# Side-chain swaps in a nanobody against a Nostocales toxin

The target is a toxin, or possibly one domain of it, from the cyanobacterial order Nostocales.

Target sequence: MSRRCELTELADQDIFEVSVYVAQNLGVAAAQRFIDTINEKFQLLANSPGLGRSRLDLAPELRSFPVGKYIIFYRPISEGILVVRVLHGARDITSIFEAEQDS

Starting nanobody: EVQLVESGGGLVQPGGSLRLSCAASGRTSRVYLMGWFRQAPGQEREFVALIFWAVDVADYSDSAKGRFTISRDNAKNTVYLQMNSLKPEDTGVYFCAARGYFANRYSYWGQGTQVTVSS

Co-folded model of the target and the binder:
């Protein structure tokens, strides 16, 4: 069985929005490099879910892994990972996850 | 999967114009980039133009800048290449290509359309 990398709808949206921002400000080639890089890291994490830092301060079983200016937030699953968010490191990460808990 | 069908190629005199079309069908919701590549006999396939599907952000090869314009019609899932001031060196097979969200490279290619620029 292949190791799985699944994304939440919010993670999908995050990646899409970053790619649009990068394309508009740095060009199409930079956006392609971002997509290549993020996909490589997703595969790395799916193969070794423990590589990221524990983020129990934010949510149960949550882990984080930096990619340039961005941070991948994910949870290990039985045969891979679930990517929860992809956020710019300068954002207020704690507030973002607190708002999700108030659902 | 995504299917791409090119049209609009043909024979044109130097200085002339052509408009290529690429209609996309299938699971197009995962396509971020579409573009055009070309290949002359005995040459490597070369980049011509790209457009980001969600926004009007495009990139061009040096040989295309100022002469070619890529555009999109998302309602028709179609990308166009307006080629003006054509030169004999623009002769080749023009391929439409698309890249999906999780792909590391262009995953979908059309069959190509022939463009011939000659006197």
């Amino acid at each position: 069985m292949s190791r799985r990398c699944e994304l939440t709808e919010l993670a999908d949206q995050d990646i899409f929005e970053v790619s649009v921002y990068v394309a508009q400000n740095l060009g199409v080639a930079a956006a392609q490099r971002f997509i290549d890089t993020i996909n490589e890291k997703f595969q790395l994490l799916a193969n070794s879910p423990g590589l990221g830092r524990s983020r129990l301060d934010l949510a149960p079983e949550l882990r984080s892994f930096p990619v340039g200016k961005y941070i991948i937030f994910y949870r290990p699953i039985s045969e891979g990972i679930l990517v929860v968010r992809v956020l710019h490191g300068a954002r207020d990460i704690t507030s973002i996850f607190e708002a999700e808990q108030d659902s | 999967e995504v299917q791409l069908v090119e049209s609009g190629g043909g024979l044109v005199q130097p200085g002339g114009s052509l408009r290529l079309s690429c209609a996309a069908s299938g699971r197009t919701s995962r396509v971020y980039l579409m573009g055009w590549f070309r290949q002359a006999p005995g040459q490597e396939r070369e980049f011509v133009a790209l457009i980001f599907w969600a926004v009007d952000v495009a990139d061009y090869s040096d040989s295309a800048k100022g002469r070619f314009t890529i555009s999109r019609d998302n309602a028709k899932n179609t990308v166009y290449l307006q080629m003006n001031s054509l030169k004999p060196e623009d002769t080749g097979v023009y391929f439409c290509a698309a890249r999906g969200y999780f792909a590391n490279r262009y995953s979908y290619w059309g069959q190509g359309t022939q463009v011939t620029v000659s006197s």

The site was mostly helical, running from the target's Asp12 to Glu40, with Cys5 and Leu7 contributed by a strand. It mixed hydrophobic side chains such as Phe16, Val28 and Ile35 with polar ones such as Ser19, Gln32, Asp36 and Asn39.

All structures and binding effects here were computed, so however plausible they seem, none is a measurement. Each variant was built on and compared with the template, the best design up to that point. Residues are numbered sequentially along each chain, without an antibody numbering scheme. The starting nanobody had no reliably modelled position on the toxin.

## Variant 1: R99K

The thing to know about R99K is that it left predicted binding about the same. The swap in the binder's CDR3 loop kept a positive charge on a shorter side chain. Neither version docked reliably, so there were no contacts to compare, and the template stayed.

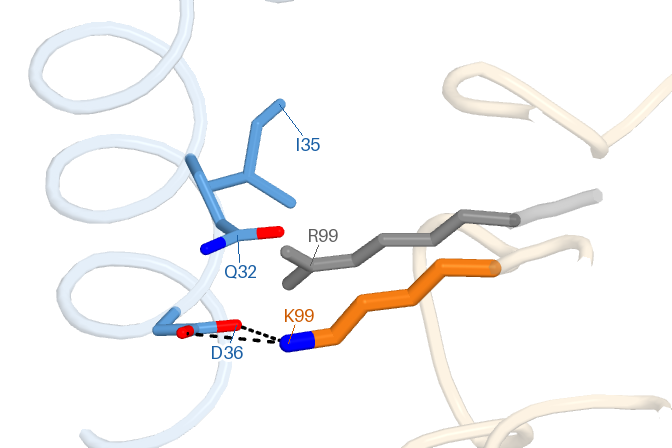
R99K near the target's Gln32, Ile35 and Asp36, with the old side chain gray, the new one orange and target residues blue. Only one of the repeated predictions is pictured each time, with dashes for its possible hydrogen bonds; a bond that most other predictions lack is treated as absent in the text.

## Variant 2: Y101F

The short version for Y101F was no real change in predicted binding. Removing the hydroxyl from this CDR3 ring still left the binder without a settled pose, which revealed little about the position. The swap was not kept.

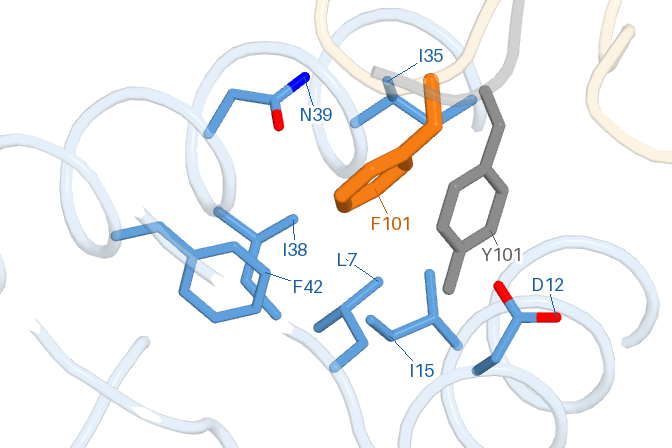
Y101F with nearby target residues, including Asp12, Ile15 and Asn39.

## Variant 3: F52H

The F52H mutant looked like an improvement in the model. The binder now had a credible pose, in which His52 of CDR2 packed against the target's Ser19, Val20 and Ala23 and hydrogen-bonded to both the side chain and backbone of Ser19.

Histidine offers a flat ring, as phenylalanine does, but adds nitrogens that can make hydrogen bonds. These probably helped fix the loop in place on the helix. This variant became the template.

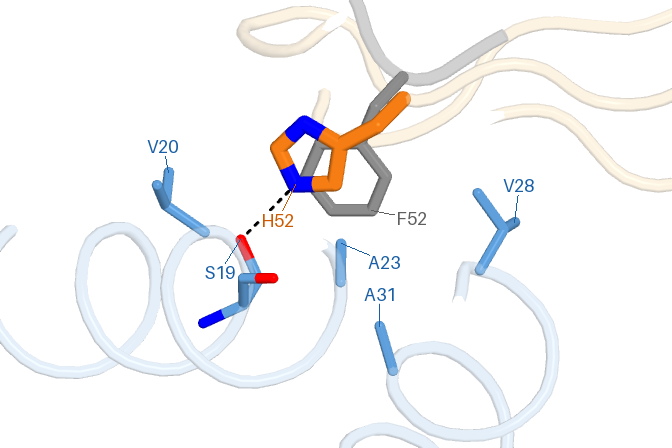
F52H beside the target's Ser19, Val20 and Ala23.

## Variant 4: R30E

R30E yielded a binder predicted to grip less firmly than the template. Arg30, in the binder's CDR1, had formed a salt bridge with the target's Asp12, and with glutamate there the pose became uncertain. Reversing the charge likely turned attraction into repulsion. Arginine stayed.

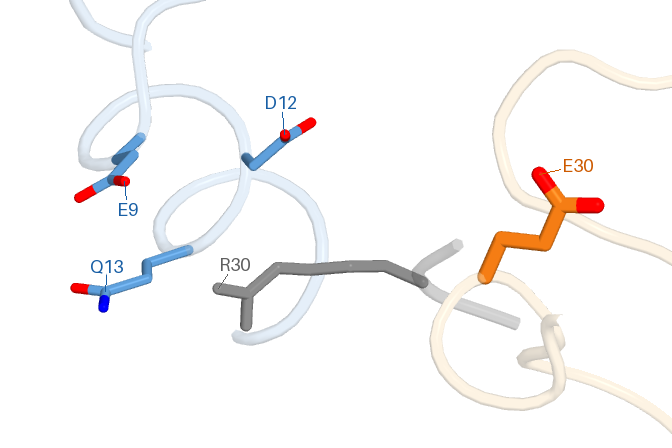
R30E near the target's Glu9, Asp12 and Gln13.

## Variant 5: V57Y

With V57Y in place, modelled binding was far worse. The binder's Val57, in CDR2, had rested against the target's Ala23, Gly27 and Val28, whereas the tyrosine version found no dependable pose. Alanine and glycine let a partner approach closely, so a large ring may have had no room. The swap was discarded.

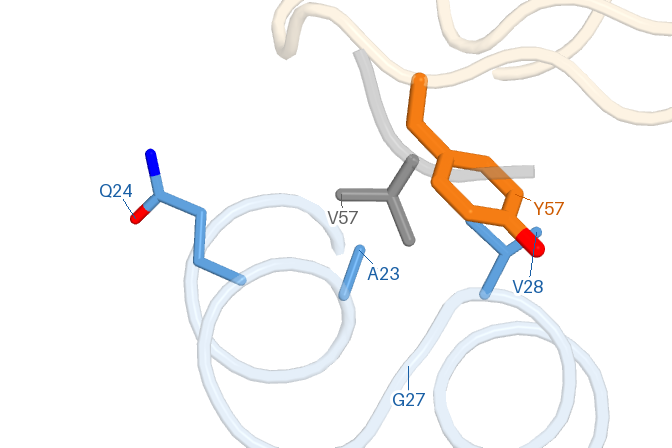
V57Y among the target's Ala23, Gln24, Gly27 and Val28.

## Variant 6: L50K and Y101D

Together, L50K and Y101D greatly weakened the predicted interaction. The binder's Leu50, in CDR2, had only grazed the target's Val28 and Gln32. Its Tyr101 had packed against the target's Asp12, Ile15 and Phe16 and hydrogen-bonded to the Asp12 backbone.

The variant no longer docked convincingly. Both swaps put charge near hydrophobic surface, and the new aspartate may also have been repelled by the target's Asp12. Either could have been responsible, and neither was kept.

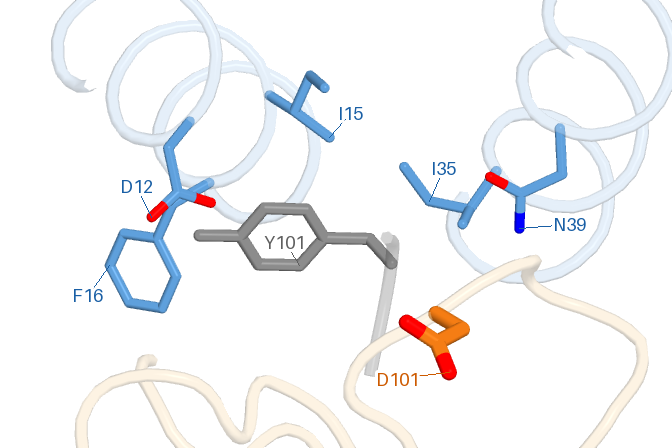
Y101D, with the variant laid onto the earlier design's pose, near the target's Asp12, Ile15 and Phe16.

## Variant 7: Y32V

For Y32V, the forecast was essentially no change. The binder's Tyr32, in CDR1, had touched the target's Ser19, Gln32 and Ile35, while valine reached only Ile35.

Other contacts shifted too. The binder's Leu33 traded the target's Val28 for Ile35, its Leu50 settled onto Val28, and its His52 reached Phe16. Meanwhile its Tyr101 lost the Phe16 contact and the bond to the Asp12 backbone. The gains seem to have offset the losses, and the template kept tyrosine.

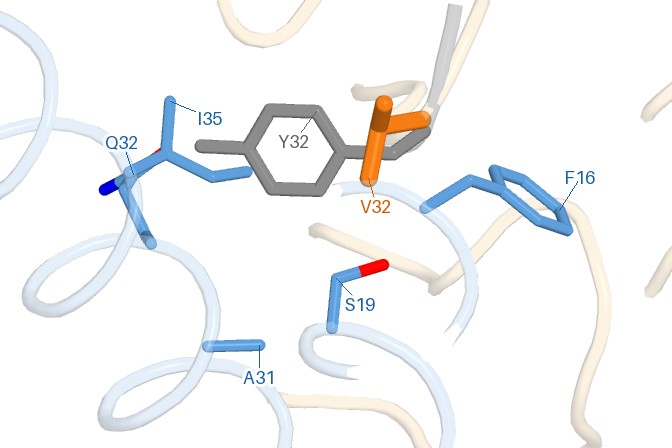
Y32V with the target's Ser19, Gln32 and Ile35.

## Variant 8: H52I

The H52I mutant looked like a long step backward in the model. The binder's His52 had both packed on the helix and hydrogen-bonded to the target's Ser19, and with isoleucine no stable pose emerged. Like the original phenylalanine, isoleucine has no polar side-chain atoms, which suggested that hydrophobic packing alone was insufficient here. Histidine stayed.

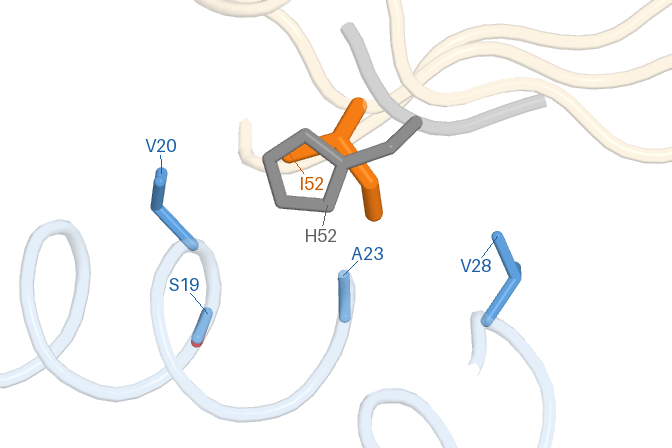
H52I beside the target's Ser19, Val20, Ala23 and Val28.

## Variant 9: H52L and Y101T

H52L with Y101T gave a binder expected to hold on much less firmly, and it had no trustworthy pose. Leucine could not reproduce the histidine's hydrogen bonds to the target's Ser19. Threonine was probably too short to replace the tyrosine against the target's Asp12, Ile15 and Phe16. The result fit the earlier pattern at binder position 52, though the two effects could not be separated. Both swaps were dropped.

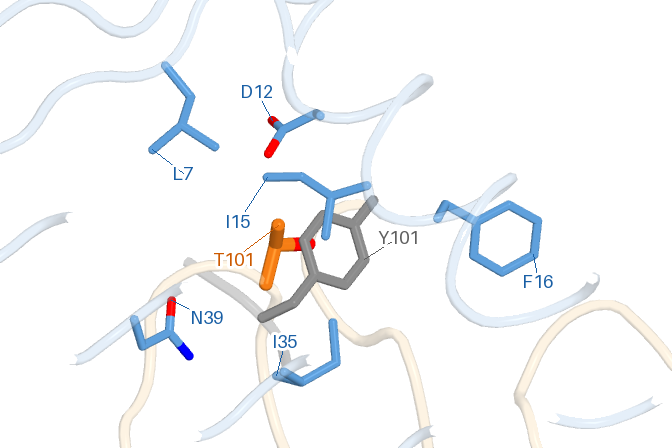
Y101T near the target's Asp12, Ile15 and Phe16.

## Variant 10: R99K

With R99K made on the His52 template, predicted binding improved. The binder's Arg99 had formed a salt bridge with the target's Asp36. Lysine kept that bridge and also packed against the target's Gln32.

Elsewhere, the binder's Leu50 gained packing on the target's Val28, its Phe102 reached Phe42, and its Tyr106 hydrogen-bonded to Gln32, although its Tyr101 lost the bond to the Asp12 backbone. The slimmer lysine may have let its neighbors settle closer. The same swap had been neutral in variant 1, perhaps because there was then no stable interface to refine. This became the template.

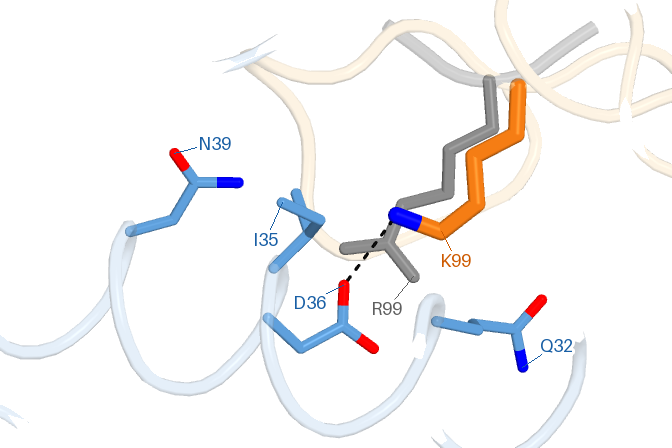
R99K with the target's Gln32, Ile35, Asp36 and Asn39.

## Variant 11: Y32N and N104S

The combination of Y32N and N104S sharply weakened the modelled interaction and left the pose unresolved. In this template, the binder's Tyr32 had packed against the target's Phe16, Ser19 and Ile35. Its Asn104, in CDR3, had lain against the target's Asp36 and hydrogen-bonded to Asn39.

Asparagine at position 32 may have been too polar for a spot that tolerated valine, and serine at 104 may have been too short to reach its partner. The cost could not be assigned to either, and neither was retained.

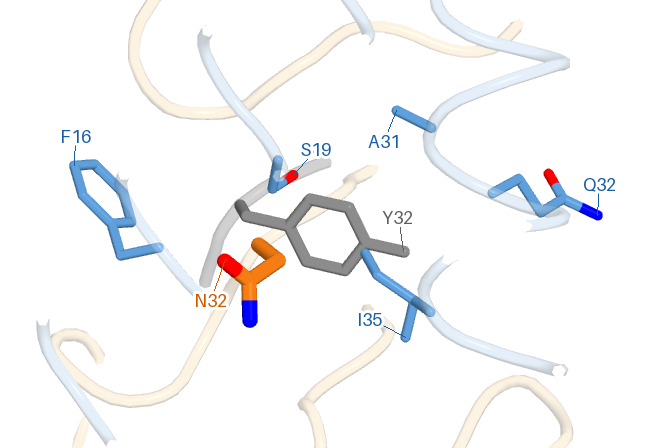
Y32N near the target's Phe16, Ser19 and Ile35.

## Variant 12: R30K

In short, R30K was predicted to make little difference. The binder's Arg30 had no persistent target contact in this template, while lysine packed against the target's Asp12 and formed a salt bridge with it. However, the binder's Tyr101 lost a hydrogen bond to Asp12, and its Asn104 lost the one to Asn39. Those losses may have cancelled the gain. Arginine remained.

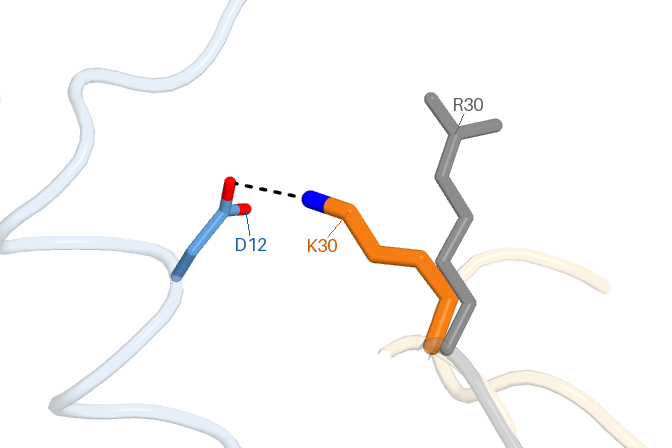
R30K beside the target's Asp12.

## Variant 13: F102R

The F102R mutant came out ahead in the prediction. The binder's Phe102, in CDR3, had packed against the target's Cys5, Leu7 and Phe42, whereas arginine touched only Leu7. These contacts did not explain the improvement. One possibility is that a positive charge suited the acidic surroundings, which included the target's Asp12. This variant became the template.

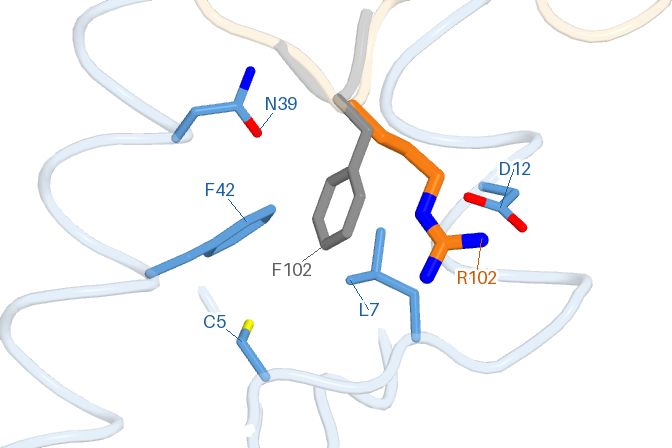
F102R among the target's Cys5, Leu7, Asp12, Asn39 and Phe42.

## Variant 14: L50F

L50F produced a binder with a weaker predicted grip. The binder's Leu50 had packed on the target's Val28, and phenylalanine reached Gln32 as well. The binder's Leu33 also gained contact with Val28 and its His52 bonded to the Ser19 backbone, but its Asn104 stopped packing on Asp36.

The larger ring may have nudged the binder away from its best fit, though the contacts gave no clear cause. Leucine stayed.

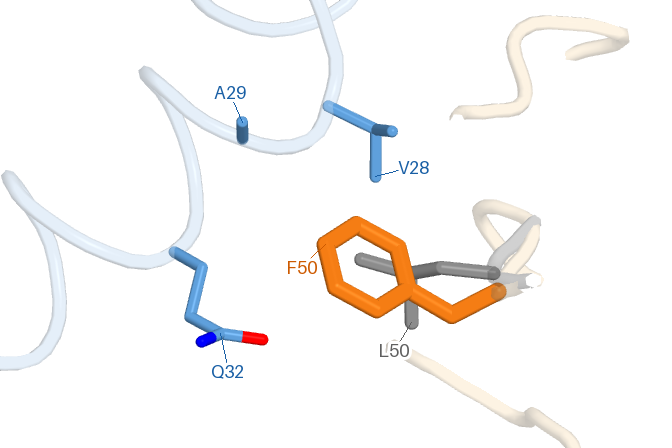
L50F near the target's Val28, Ala29 and Gln32.

## Variant 15: G100S and Y106F

With G100S and Y106F in CDR3, the binder was expected to bind better. Neither glycine nor serine at position 100 made lasting contact with the target. The binder's Tyr106 had hydrogen-bonded to the target's Gln32, which phenylalanine only brushed.

The binder's Lys99 now hydrogen-bonded to Gln32 instead, and its Arg102 gained a bond to the target's Cys5 backbone. Serine may have restrained the loop, or removing the tyrosine hydroxyl may have freed Gln32 for the lysine. Neither swap was tested alone, and both entered the template.

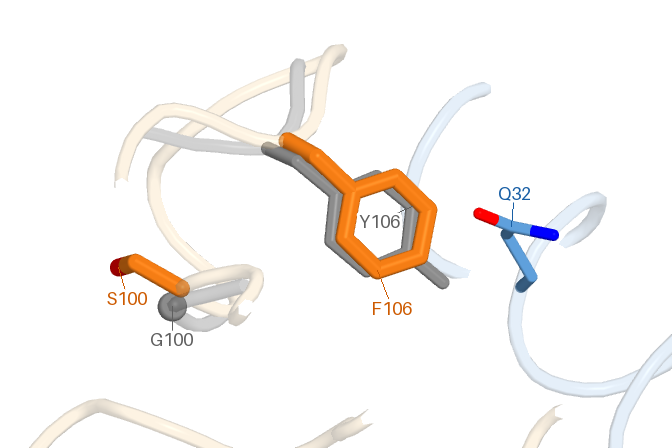
Y106F and G100S, shown with the target's Gln32.

## Variant 16: Y32W

Y32W weakened the computed interaction severely. The binder's Tyr32 had packed against the target's Phe16, Ser19 and Ile35. Tryptophan kept Ser19 and Ile35 and added Ala31 and Gln32, but lost Phe16.

The binder's Tyr101 also lost Phe16, while its His52 gained a bond to the Ser19 backbone. Valine had been tolerated without touching Phe16, so that loss alone was an unlikely explanation. More probably, the bulky indole crowded the interface. The swap was not kept.

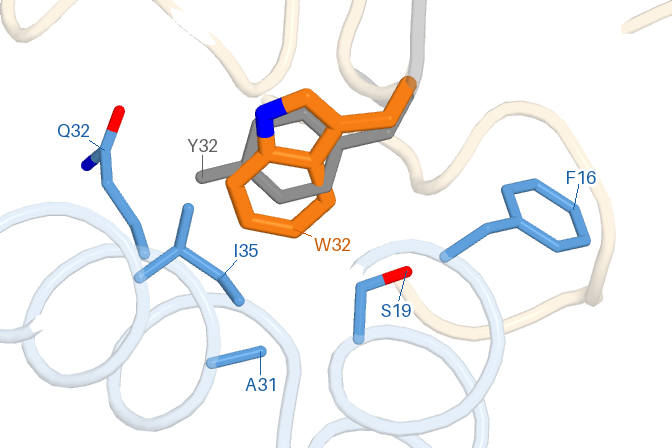
Y32W with the target's Phe16, Ser19, Ala31, Gln32 and Ile35.

## Variant 17: Y32W and A103G

Pairing Y32W with A103G gave far worse predicted binding than the template. Tryptophan again traded the target's Phe16 for Ala31 and Gln32. In CDR3, the binder's Gly103 only skimmed the target's Asp36 and Asn39, as alanine had, and its Leu50 lost packing on Val28. Since Y32W alone had fared poorly, it was the likelier cause, and any flexibility added by glycine did not compensate. The template stayed.

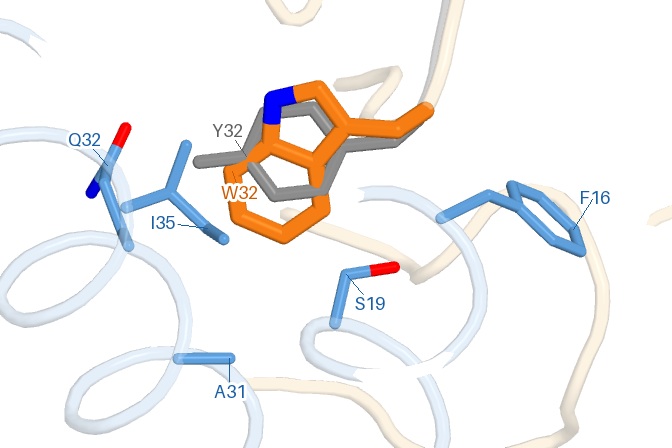
Y32W in the double variant, near the target's Phe16, Ala31, Gln32 and Ile35.

## The resulting nanobody

The best design overall was variant 15, carrying F52H, R99K, G100S, F102R and Y106F. Its predicted binding was far better than that of the starting nanobody, and its interface was modelled with confidence.

Final sequence: EVQLVESGGGLVQPGGSLRLSCAASGRTSRVYLMGWFRQAPGQEREFVALIHWAVDVADYSDSAKGRFTISRDNAKNTVYLQMNSLKPEDTGVYFCAAKSYRANRFSYWGQGTQVTVSS

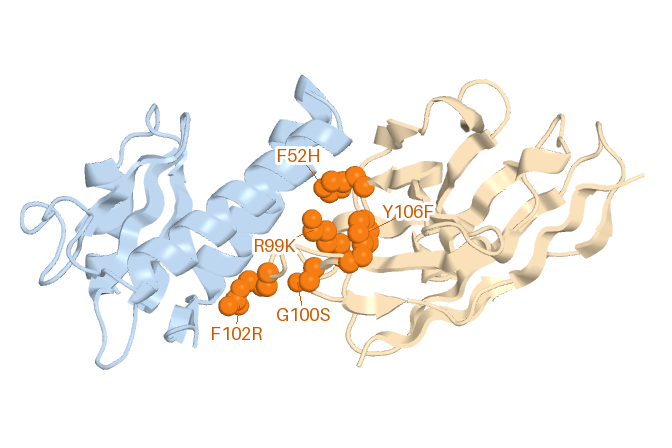
The whole final complex, with the target pale blue, the binder pale orange and side chains that differ from the start as orange spheres.

## What this target wants from a binder

The predictions favored a polar ring at binder position 52, where histidine hydrogen-bonded to the target's Ser19 and packed against Phe16, Val20 and Ala23. Around it, they favored modest hydrophobic side chains, with the binder's Val57 against the target's Ala23, Gly27 and Val28, and its Leu50 against Val28. Binder position 32 accepted tyrosine or valine against the target's Ile35.

The target's aspartates were best met with positive charge. In the final model, the binder's Lys99 paired with Asp36 and hydrogen-bonded to Gln32, while its Arg30 and Arg102 formed salt bridges with Asp12. Lysine served about as well at position 30. The binder's Tyr101 covered the target's Asp12, Ile15 and Phe16, and its Asn104 hydrogen-bonded to Asn39. Both seem worth preserving, although in docked templates they were only changed alongside other swaps. Ser100 and Phe106 in the binder were favored as a pair.

The predictions argued against a negative charge at binder position 30, a purely hydrophobic side chain at 52, and larger aromatic rings at 32, 50 or 57. At positions 32 and 50, those rings touched more of the target yet lowered predicted binding, so a close fit appeared to matter more than extra contact.